These notes follow a small helical protein, the binder, as it was changed step by step against one target. The target was a T9SS type A sorting domain-containing protein from Flavobacterium sp., and the sequence used may be one domain of it. Sorting domains of this kind direct proteins to the type IX secretion system, which exports them from the cell.

Target sequence: SFTIDTKSNGSEYSLSIYNIDGKFITSKFEKTTDNLLQVNMEQYAEGIYFVVLFDKTNSKYNYLKIIKK

The binder sat across neighboring strands and loops of the target. The strands supplied Y18, N19, G47, I48, F50, V52, Y63, L64, K65 and I67, and the loops supplied I20, D21, G22 and E46. This gave the site a greasy, partly aromatic middle (I48, F50, V52, Y63), a positive charge at K65, and negative charges at D21 and E46.

The binder had 93 residues, and its helices 2 and 3 faced the target.

Starting binder sequence: SAEELRRIFQVGRDYVRELAKEKGSSRDLARLARIIDRQATTYLRFYSLMERSGSEEDLGEEMEELRESIIRAAKEFLTPEQVEKLRRKLEEV

In the starting model, helix 2 placed R38, Q39, T42, Y43, F46, L49 and M50 against the target, while helix 3 contributed E62, E65 and R72. Every structure and every verdict on binding here was computed; nothing was tested at the bench. Each mutant was built on the parent sequence, meaning the best design up to that point, and was compared with it.

## Mutant 1: I35R

This change fell on helix 2, near the target's loop residue D21. In the parent sequence, I35 made only marginal contact with D21, and its greasy side chain had no charge to offer the acid.

The mutant ranked better in predicted binding, so R35 was carried into the parent sequence. The new arginine lay against D21 and formed a salt bridge with it. The likely reason was charge: a positive side chain suits a negative one far better than isoleucine does.

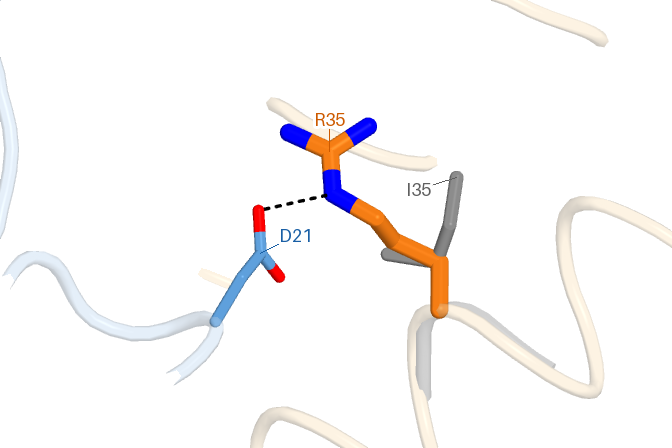
Close-up of I35R, with the old side chain in gray, the new one in orange and the target's D21 in blue. Here and below, any dashes link polar atoms that lie close in one sampled model; the description keeps to bonds found in a majority of the models.

## Mutant 2: L49I/E57Q

Two changes came together. L49, on helix 2, rested on the target's Y63. E57, in the loop between helices 2 and 3, formed a salt bridge with the target's K65.

Predicted binding was essentially unchanged, and the parent sequence stayed as it was. I49 still covered Y63, as expected from a side chain of similar size and greasiness. Q57 kept only a faint contact with K65, having lost its charge. The pair suggested that this swap was tolerable, but could not show whether one change offset the other.

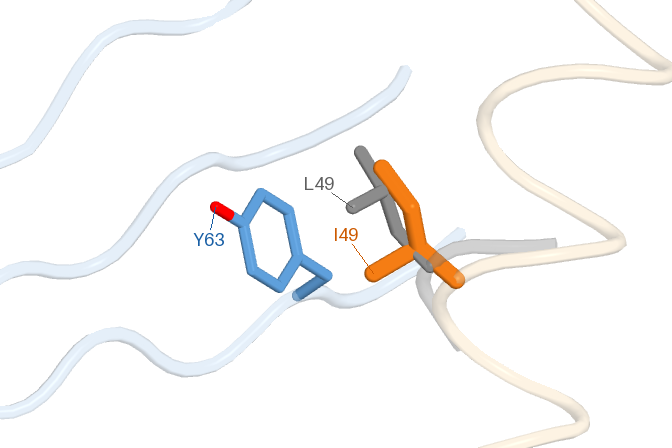
Close-up of L49I beside the target's Y63.

## Mutant 3: M50E

M50 sat on helix 2 and reached across the target's F50, Y63, L64 and K65. The change replaced its long, greasy side chain with a negatively charged one.

The mutant ranked worse in predicted binding and was not kept. E50 held on to Y63 but lost the other contacts, and the binder's Y43 lost its hydrogen bond with K65. A charged group was probably a poor replacement for methionine beside these largely greasy residues, even with a lysine close by.

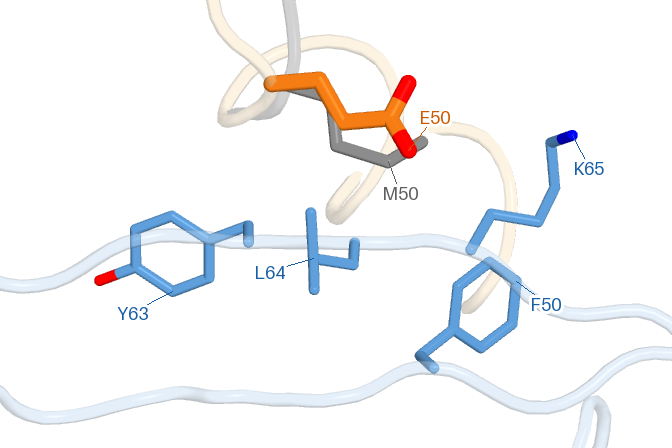
Close-up of M50E with the target's F50, Y63, L64 and K65.

## Mutant 4: S55V/G60E

Both changes lay at the edge of the interface. S55, in the loop after helix 2, only grazed the target's Y63. G60, at the start of helix 3, had no steady contact with the target.

This mutant was expected to help: predicted binding was stronger, and both changes joined the parent sequence. Yet neither V55 nor E60 made a steady contact with the target, so the contacts did not explain the gain. Nor could it be assigned to one change, because the two were never separated.

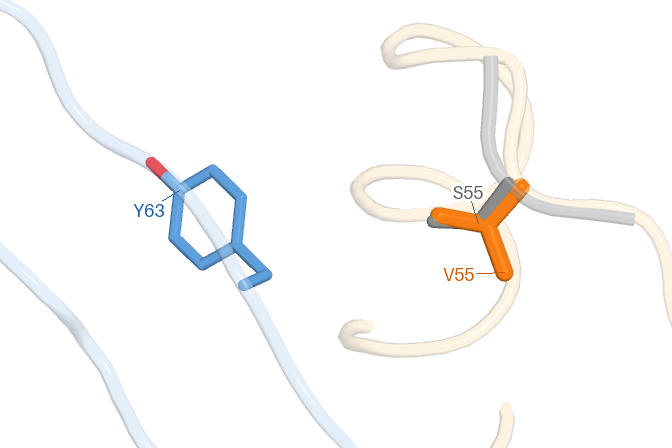
Close-up of S55V near the target's Y63.

## Mutant 5: Q39F/T42M

These neighbors on helix 2 faced the target's loop. Q39 lay against I20. T42 touched I20, G22 and F50, and its side chain hydrogen-bonded to the backbone of I20 and G22.

Predicted binding was reduced sharply, and the parent sequence was retained. The model no longer placed either new side chain with confidence, so no new contacts could be read. One likely factor was polarity, since methionine cannot replace the hydrogen bonds made by the threonine side chain. The share owed to F39 remained unknown.

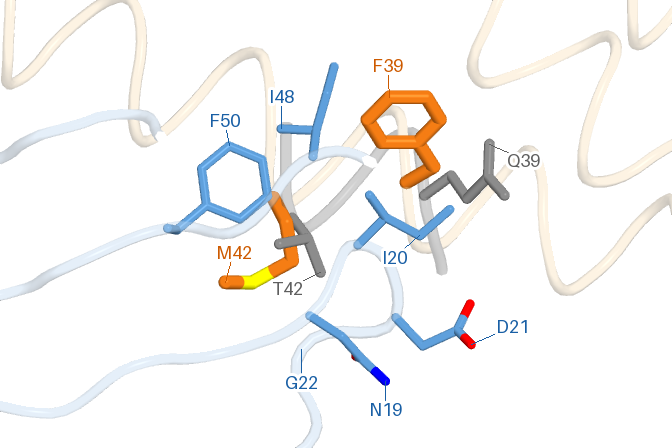
Close-up of Q39F and T42M with the target's N19, I20, D21, G22, I48 and F50.

## Mutant 6: F46I

F46 sat in the middle of the helix 2 surface, where its aromatic ring covered the target's F50, V52 and Y63. The change kept the position greasy but removed the ring.

The mutant ranked far worse in predicted binding and was dropped. The placement of I46 was too uncertain to interpret. As this was a single change, the loss did belong to position 46. The smaller, non-aromatic side chain probably filled the space between F50 and Y63 less well.

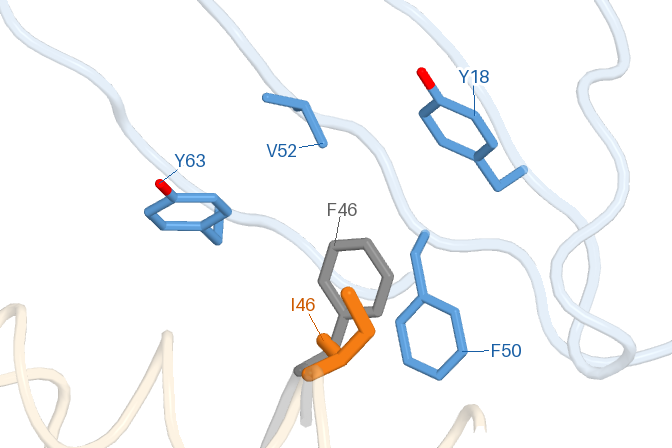
Close-up of F46I with the target's Y18, F50, V52 and Y63.

## Mutant 7: F46V/L49M

Here F46 became a still smaller residue, while L49, one helical turn further on, became a longer and more flexible one. In the parent sequence F46 covered F50, V52 and Y63 of the target, and L49 also rested on Y63.

The pair was expected to hurt binding badly, and the parent sequence did not change. Neither V46 nor M49 had a reliable position in the model. The loss of size and aromaticity at 46 was a plausible cause, but this mutant alone could not separate it from the effect of M49.

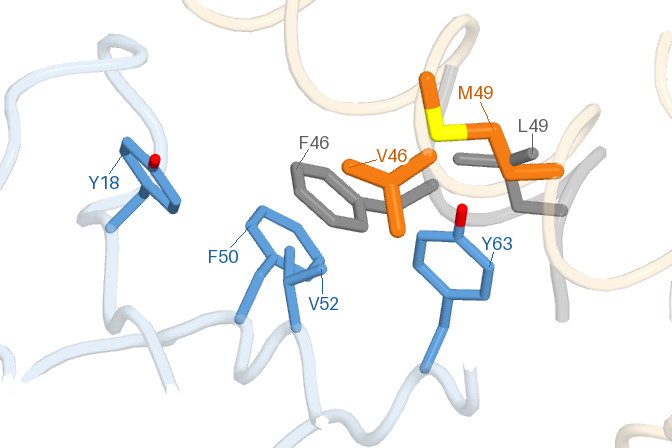
Close-up of F46V and L49M with the target's Y18, F50, V52 and Y63.

## Mutant 8: E62Y/R72H

Both changes were on helix 3. E62 formed a salt bridge with the target's K65, and R72 lay against the target's E46, a residue of opposite charge.

Predicted binding was much weaker, and neither change was kept. Y62 still touched K65, but without the salt bridge, and H72 had no steady contact with the target. The binder's Y43 also lost its contacts with I48 and K65. Loss of charge pairing probably contributed, though the model could not divide the blame between the two positions.

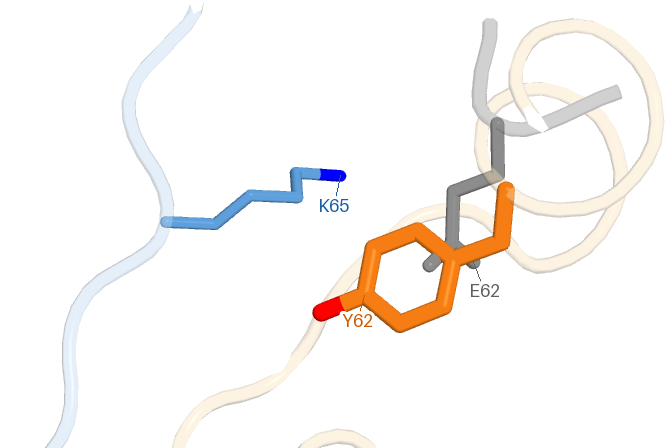
Close-up of E62Y beside the target's K65.

## Mutant 9: R38K/Q39K

These changes on helix 2 put two lysines near the target's acidic D21. R38 already lay against D21, and Q39 against I20.

The mutant ranked far worse in predicted binding, leaving the parent sequence in place. On paper the local contacts looked good: K38 stayed on D21, while K39 touched I20 and D21 and formed a salt bridge with D21. Elsewhere, Y43 lost its contact with K65, E65 lost its salt bridge with K65, and R72 left E46, although E61, E62 and E65 gained some contacts. The new salt bridge evidently did not make up for the rest, and the contacts did not fully explain so large a drop.

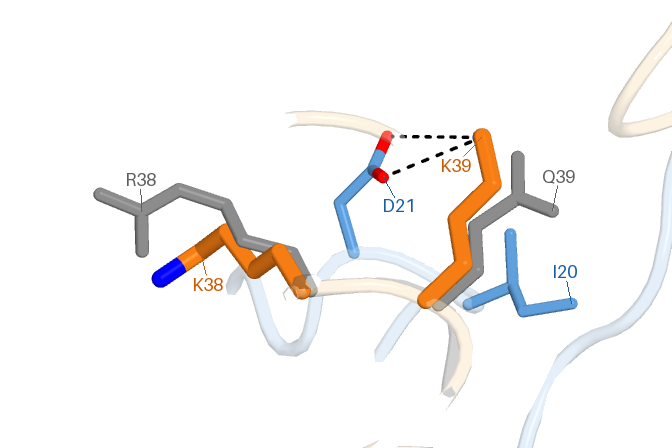
Close-up of R38K and Q39K with the target's I20 and D21.

## Mutant 10: F46V

This change tested valine at position 46 by itself. The parent F46 still covered the target's F50, V52 and Y63.

Again, predicted binding was far weaker, and F46 stayed. V46 reached F50 but no longer V52 or Y63. E65 picked up a contact with I48, while R72 lost its contact with E46. Valine was probably too small to span the patch that phenylalanine had covered. The result also showed that F46V was enough for a large predicted loss without L49M.

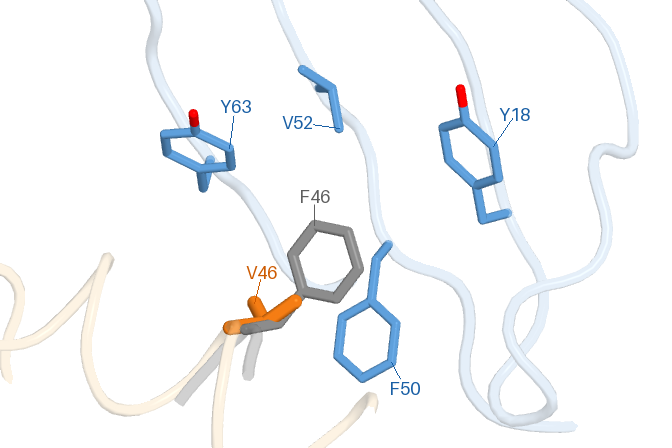
Close-up of F46V with the target's Y18, F50, V52 and Y63.

## Mutant 11: T42M/Y43Q

T42 hydrogen-bonded through its side chain to the backbone of the target's I20 and G22, and also touched F50. Y43, next to it on helix 2, lay across I20, I48, F50 and K65 and hydrogen-bonded with K65.

This mutant was expected to hurt binding severely, and the parent sequence held. Neither M42 nor Q43 could be placed with confidence. The pair removed a hydrogen-bonding side chain at 42 and an aromatic ring at 43, and either loss could plausibly have mattered.

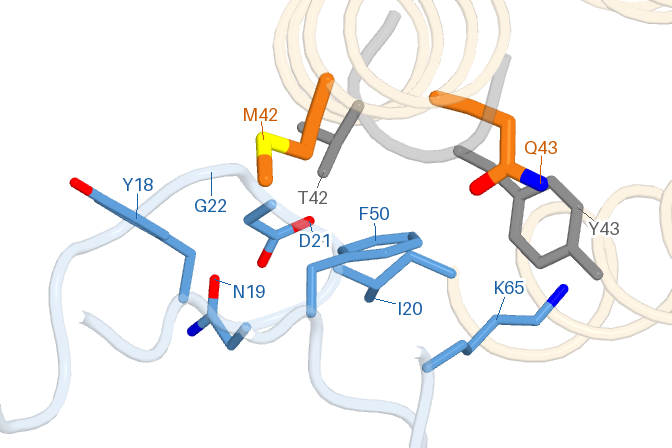
Close-up of T42M and Y43Q with the target's Y18, N19, I20, D21, G22, F50 and K65.

## Mutant 12: M50D

Position 50 on helix 2 now received the shorter of the two acidic residues. In the current parent sequence, M50 touched the target's Y63, L64 and K65.

The mutant ranked far worse in predicted binding, and M50 was retained. D50 kept only Y63. The binder's E57 lost its salt bridge with K65 and R72 its contact with E46, while E65 gained I48. As with M50E, a small charged side chain was probably a poor substitute for a long greasy one.

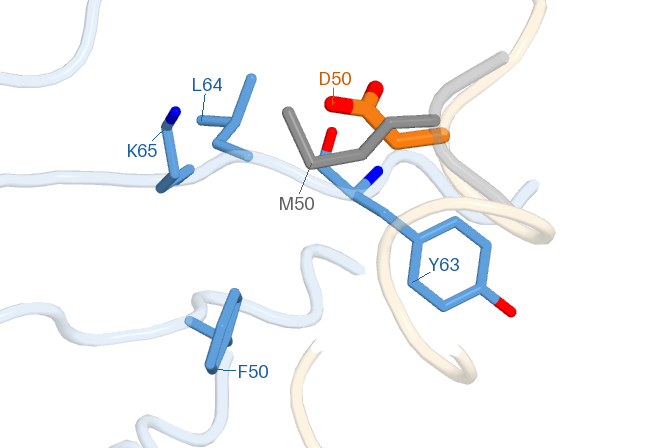
Close-up of M50D with the target's F50, Y63, L64 and K65.

## Mutant 13: Y43I/E57W

One change removed an aromatic ring, and the other introduced one. Y43 touched I20, I48, F50 and K65 and hydrogen-bonded with K65, while E57 formed a salt bridge with the same lysine.

Predicted binding dropped heavily, and the parent sequence remained. I43 kept I20 and F50 but lost I48 and K65. W57 lay on F50 and K65 without a charge to pair with the lysine. E61, E62 and E65 gained contacts, but F46 lost Y63 and E65 lost its salt bridge. Isoleucine, lacking the hydroxyl group, could not restore the hydrogen bond to K65, a likely part of the loss.

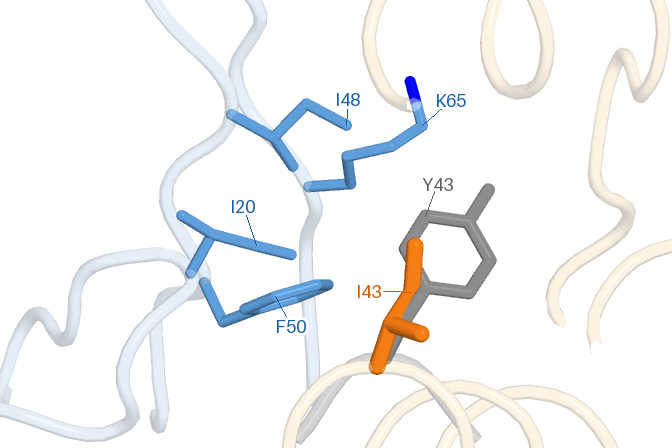
Close-up of Y43I with the target's I20, I48, F50 and K65.

## Mutant 14: F46L/E65K

F46 again gave up its ring, this time for leucine. On helix 3, E65 formed a salt bridge with the target's K65 and lay against I67, and the change reversed its charge.

The mutant was ranked far below its parent in predicted binding and was not kept. Neither new side chain had a dependable position. A lysine facing the target's lysine would be expected to repel it, but the loss of the phenylalanine ring was an equally reasonable suspect.

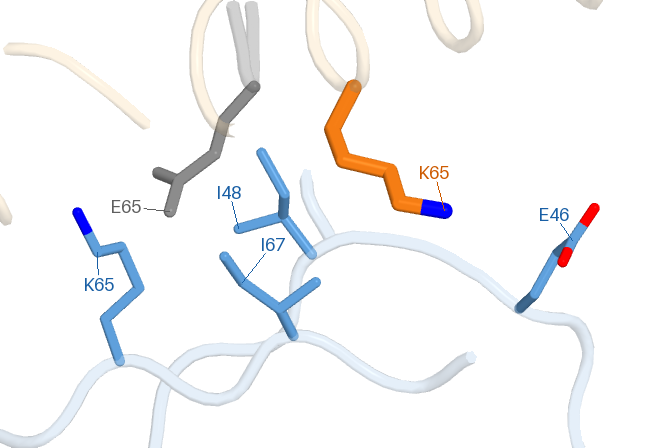
Close-up of E65K with the target's E46, I48, K65 and I67.

## Mutant 15: E57S/E65L

Both changes removed a negative charge near the target's K65. E57 and E65 each formed a salt bridge with it, and E65 also lay against I67.

Predicted binding was reduced, and both glutamates stayed. S57 had no steady contact with the target. L65 still touched K65 and I67, but could not pair with the lysine's charge. Keeping contact without charge was probably not enough here, although the two positions were not tested apart.

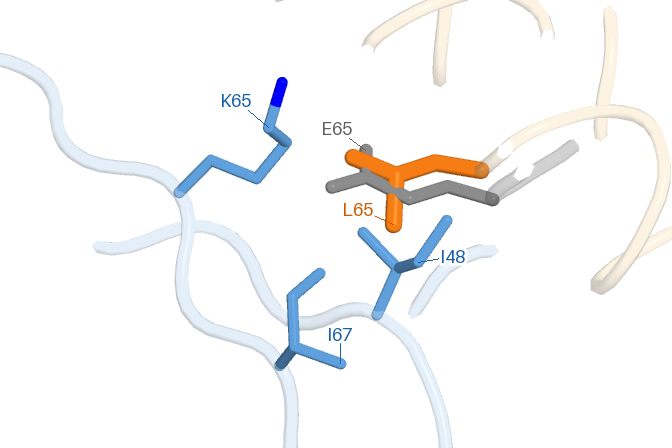
Close-up of E65L with the target's I48, K65 and I67.

## Mutant 16: Q39L/S53Y

Q39 lay against the target's I20 on one side of the interface. S53, near the end of helix 2, made only slight contact with Y63.

The pair ranked much worse in predicted binding, so the parent sequence carried on. Neither L39 nor Y53 was placed confidently, which left no contacts to explain the result or to tell the two changes apart.

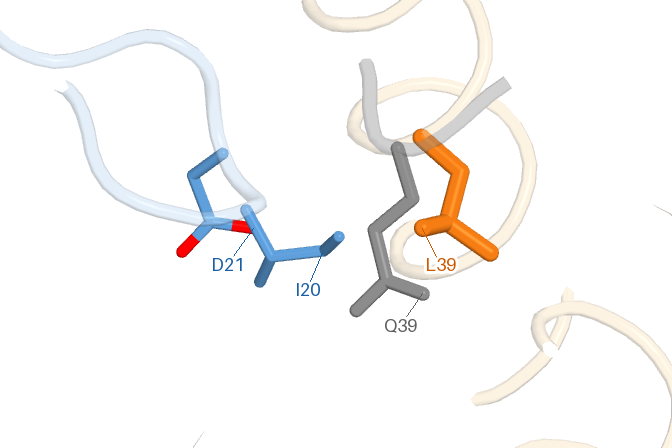
Close-up of Q39L with the target's I20 and D21.

## Mutant 17: R35I/M50F

The first change undid the arginine at 35, which formed a salt bridge with the target's D21. The second put an aromatic ring at 50, where M50 touched Y63, L64 and K65.

Predicted binding was far weaker, and neither change was adopted. I35 returned to a marginal contact with D21. The binder's new F50 touched the target's F50, Y63, L64 and K65, yet Y43 lost both its contact and its hydrogen bond with K65, and E65 lost its salt bridge. Lost charge pairing probably contributed, while the effect of M50F alone stayed unresolved.

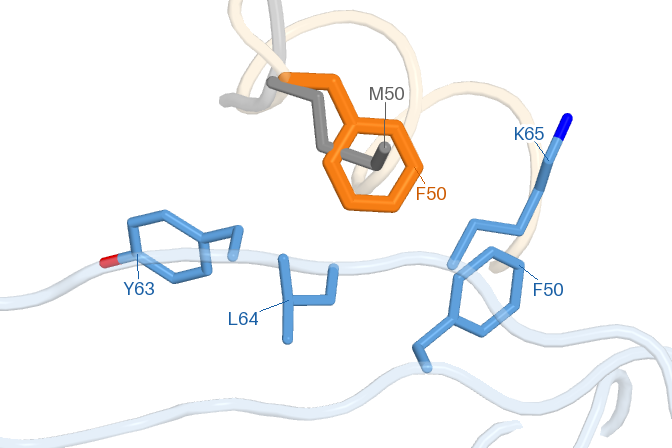
Close-up of M50F with the target's F50, Y63, L64 and K65.

## The final sequence

The best design overall was the parent sequence carrying I35R, S55V and G60E. It ranked far better than the starting binder in predicted binding, and its modelled interface was confident.

Final binder sequence: SAEELRRIFQVGRDYVRELAKEKGSSRDLARLARRIDRQATTYLRFYSLMERSGVEEDLEEEMEELRESIIRAAKEFLTPEQVEKLRRKLEEV

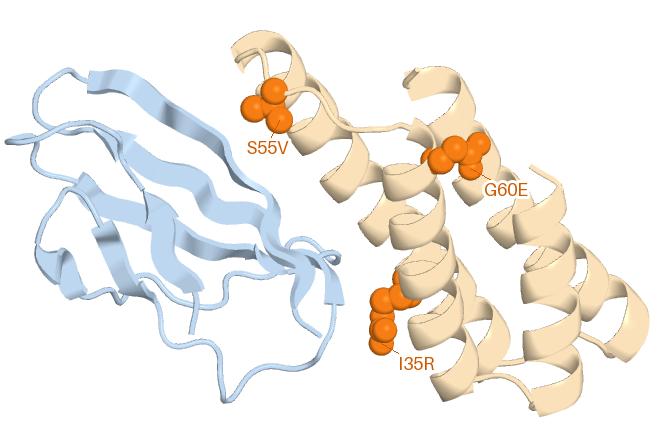
The whole final complex, with the target in pale blue, the binder in pale orange and the side chains that differ from the start as orange spheres.

## What this target wants from a binder

The predictions favored a large aromatic residue in the middle of helix 2. F46 covered the target's F50, V52 and Y63, and isoleucine or valine there, each tested alone, brought a large predicted loss. Leucine fared badly too, but only alongside E65K. Position 50 favored a long, greasy methionine: both acidic replacements ranked worse on their own, while phenylalanine was tested only together with the loss of R35.

Around the target's loop, the predictions favored a positive charge at 35 to meet D21. They also favored keeping T42, whose side chain bonded to the loop backbone, and Q39 beside I20. The evidence for these last two was weaker, since they were changed only in pairs. The lysine pair at 38 and 39 was a useful warning: a new salt bridge did not guarantee a better predicted binder.

Near K65, the models favored Y43 together with the glutamates at 57, 62 and 65. Removing these residues in pairs usually ranked worse, although E57Q with L49I was neutral, so no single glutamate was shown to be essential. R72 suited the acidic E46, but its own contribution was never isolated.

What to avoid, on this evidence, was shrinking F46, placing an acid at 50, or giving up several charge partners of K65 at once. S55V/G60E added a last caution: a predicted gain can come from positions that do not steadily touch the target, for reasons the contacts do not reveal.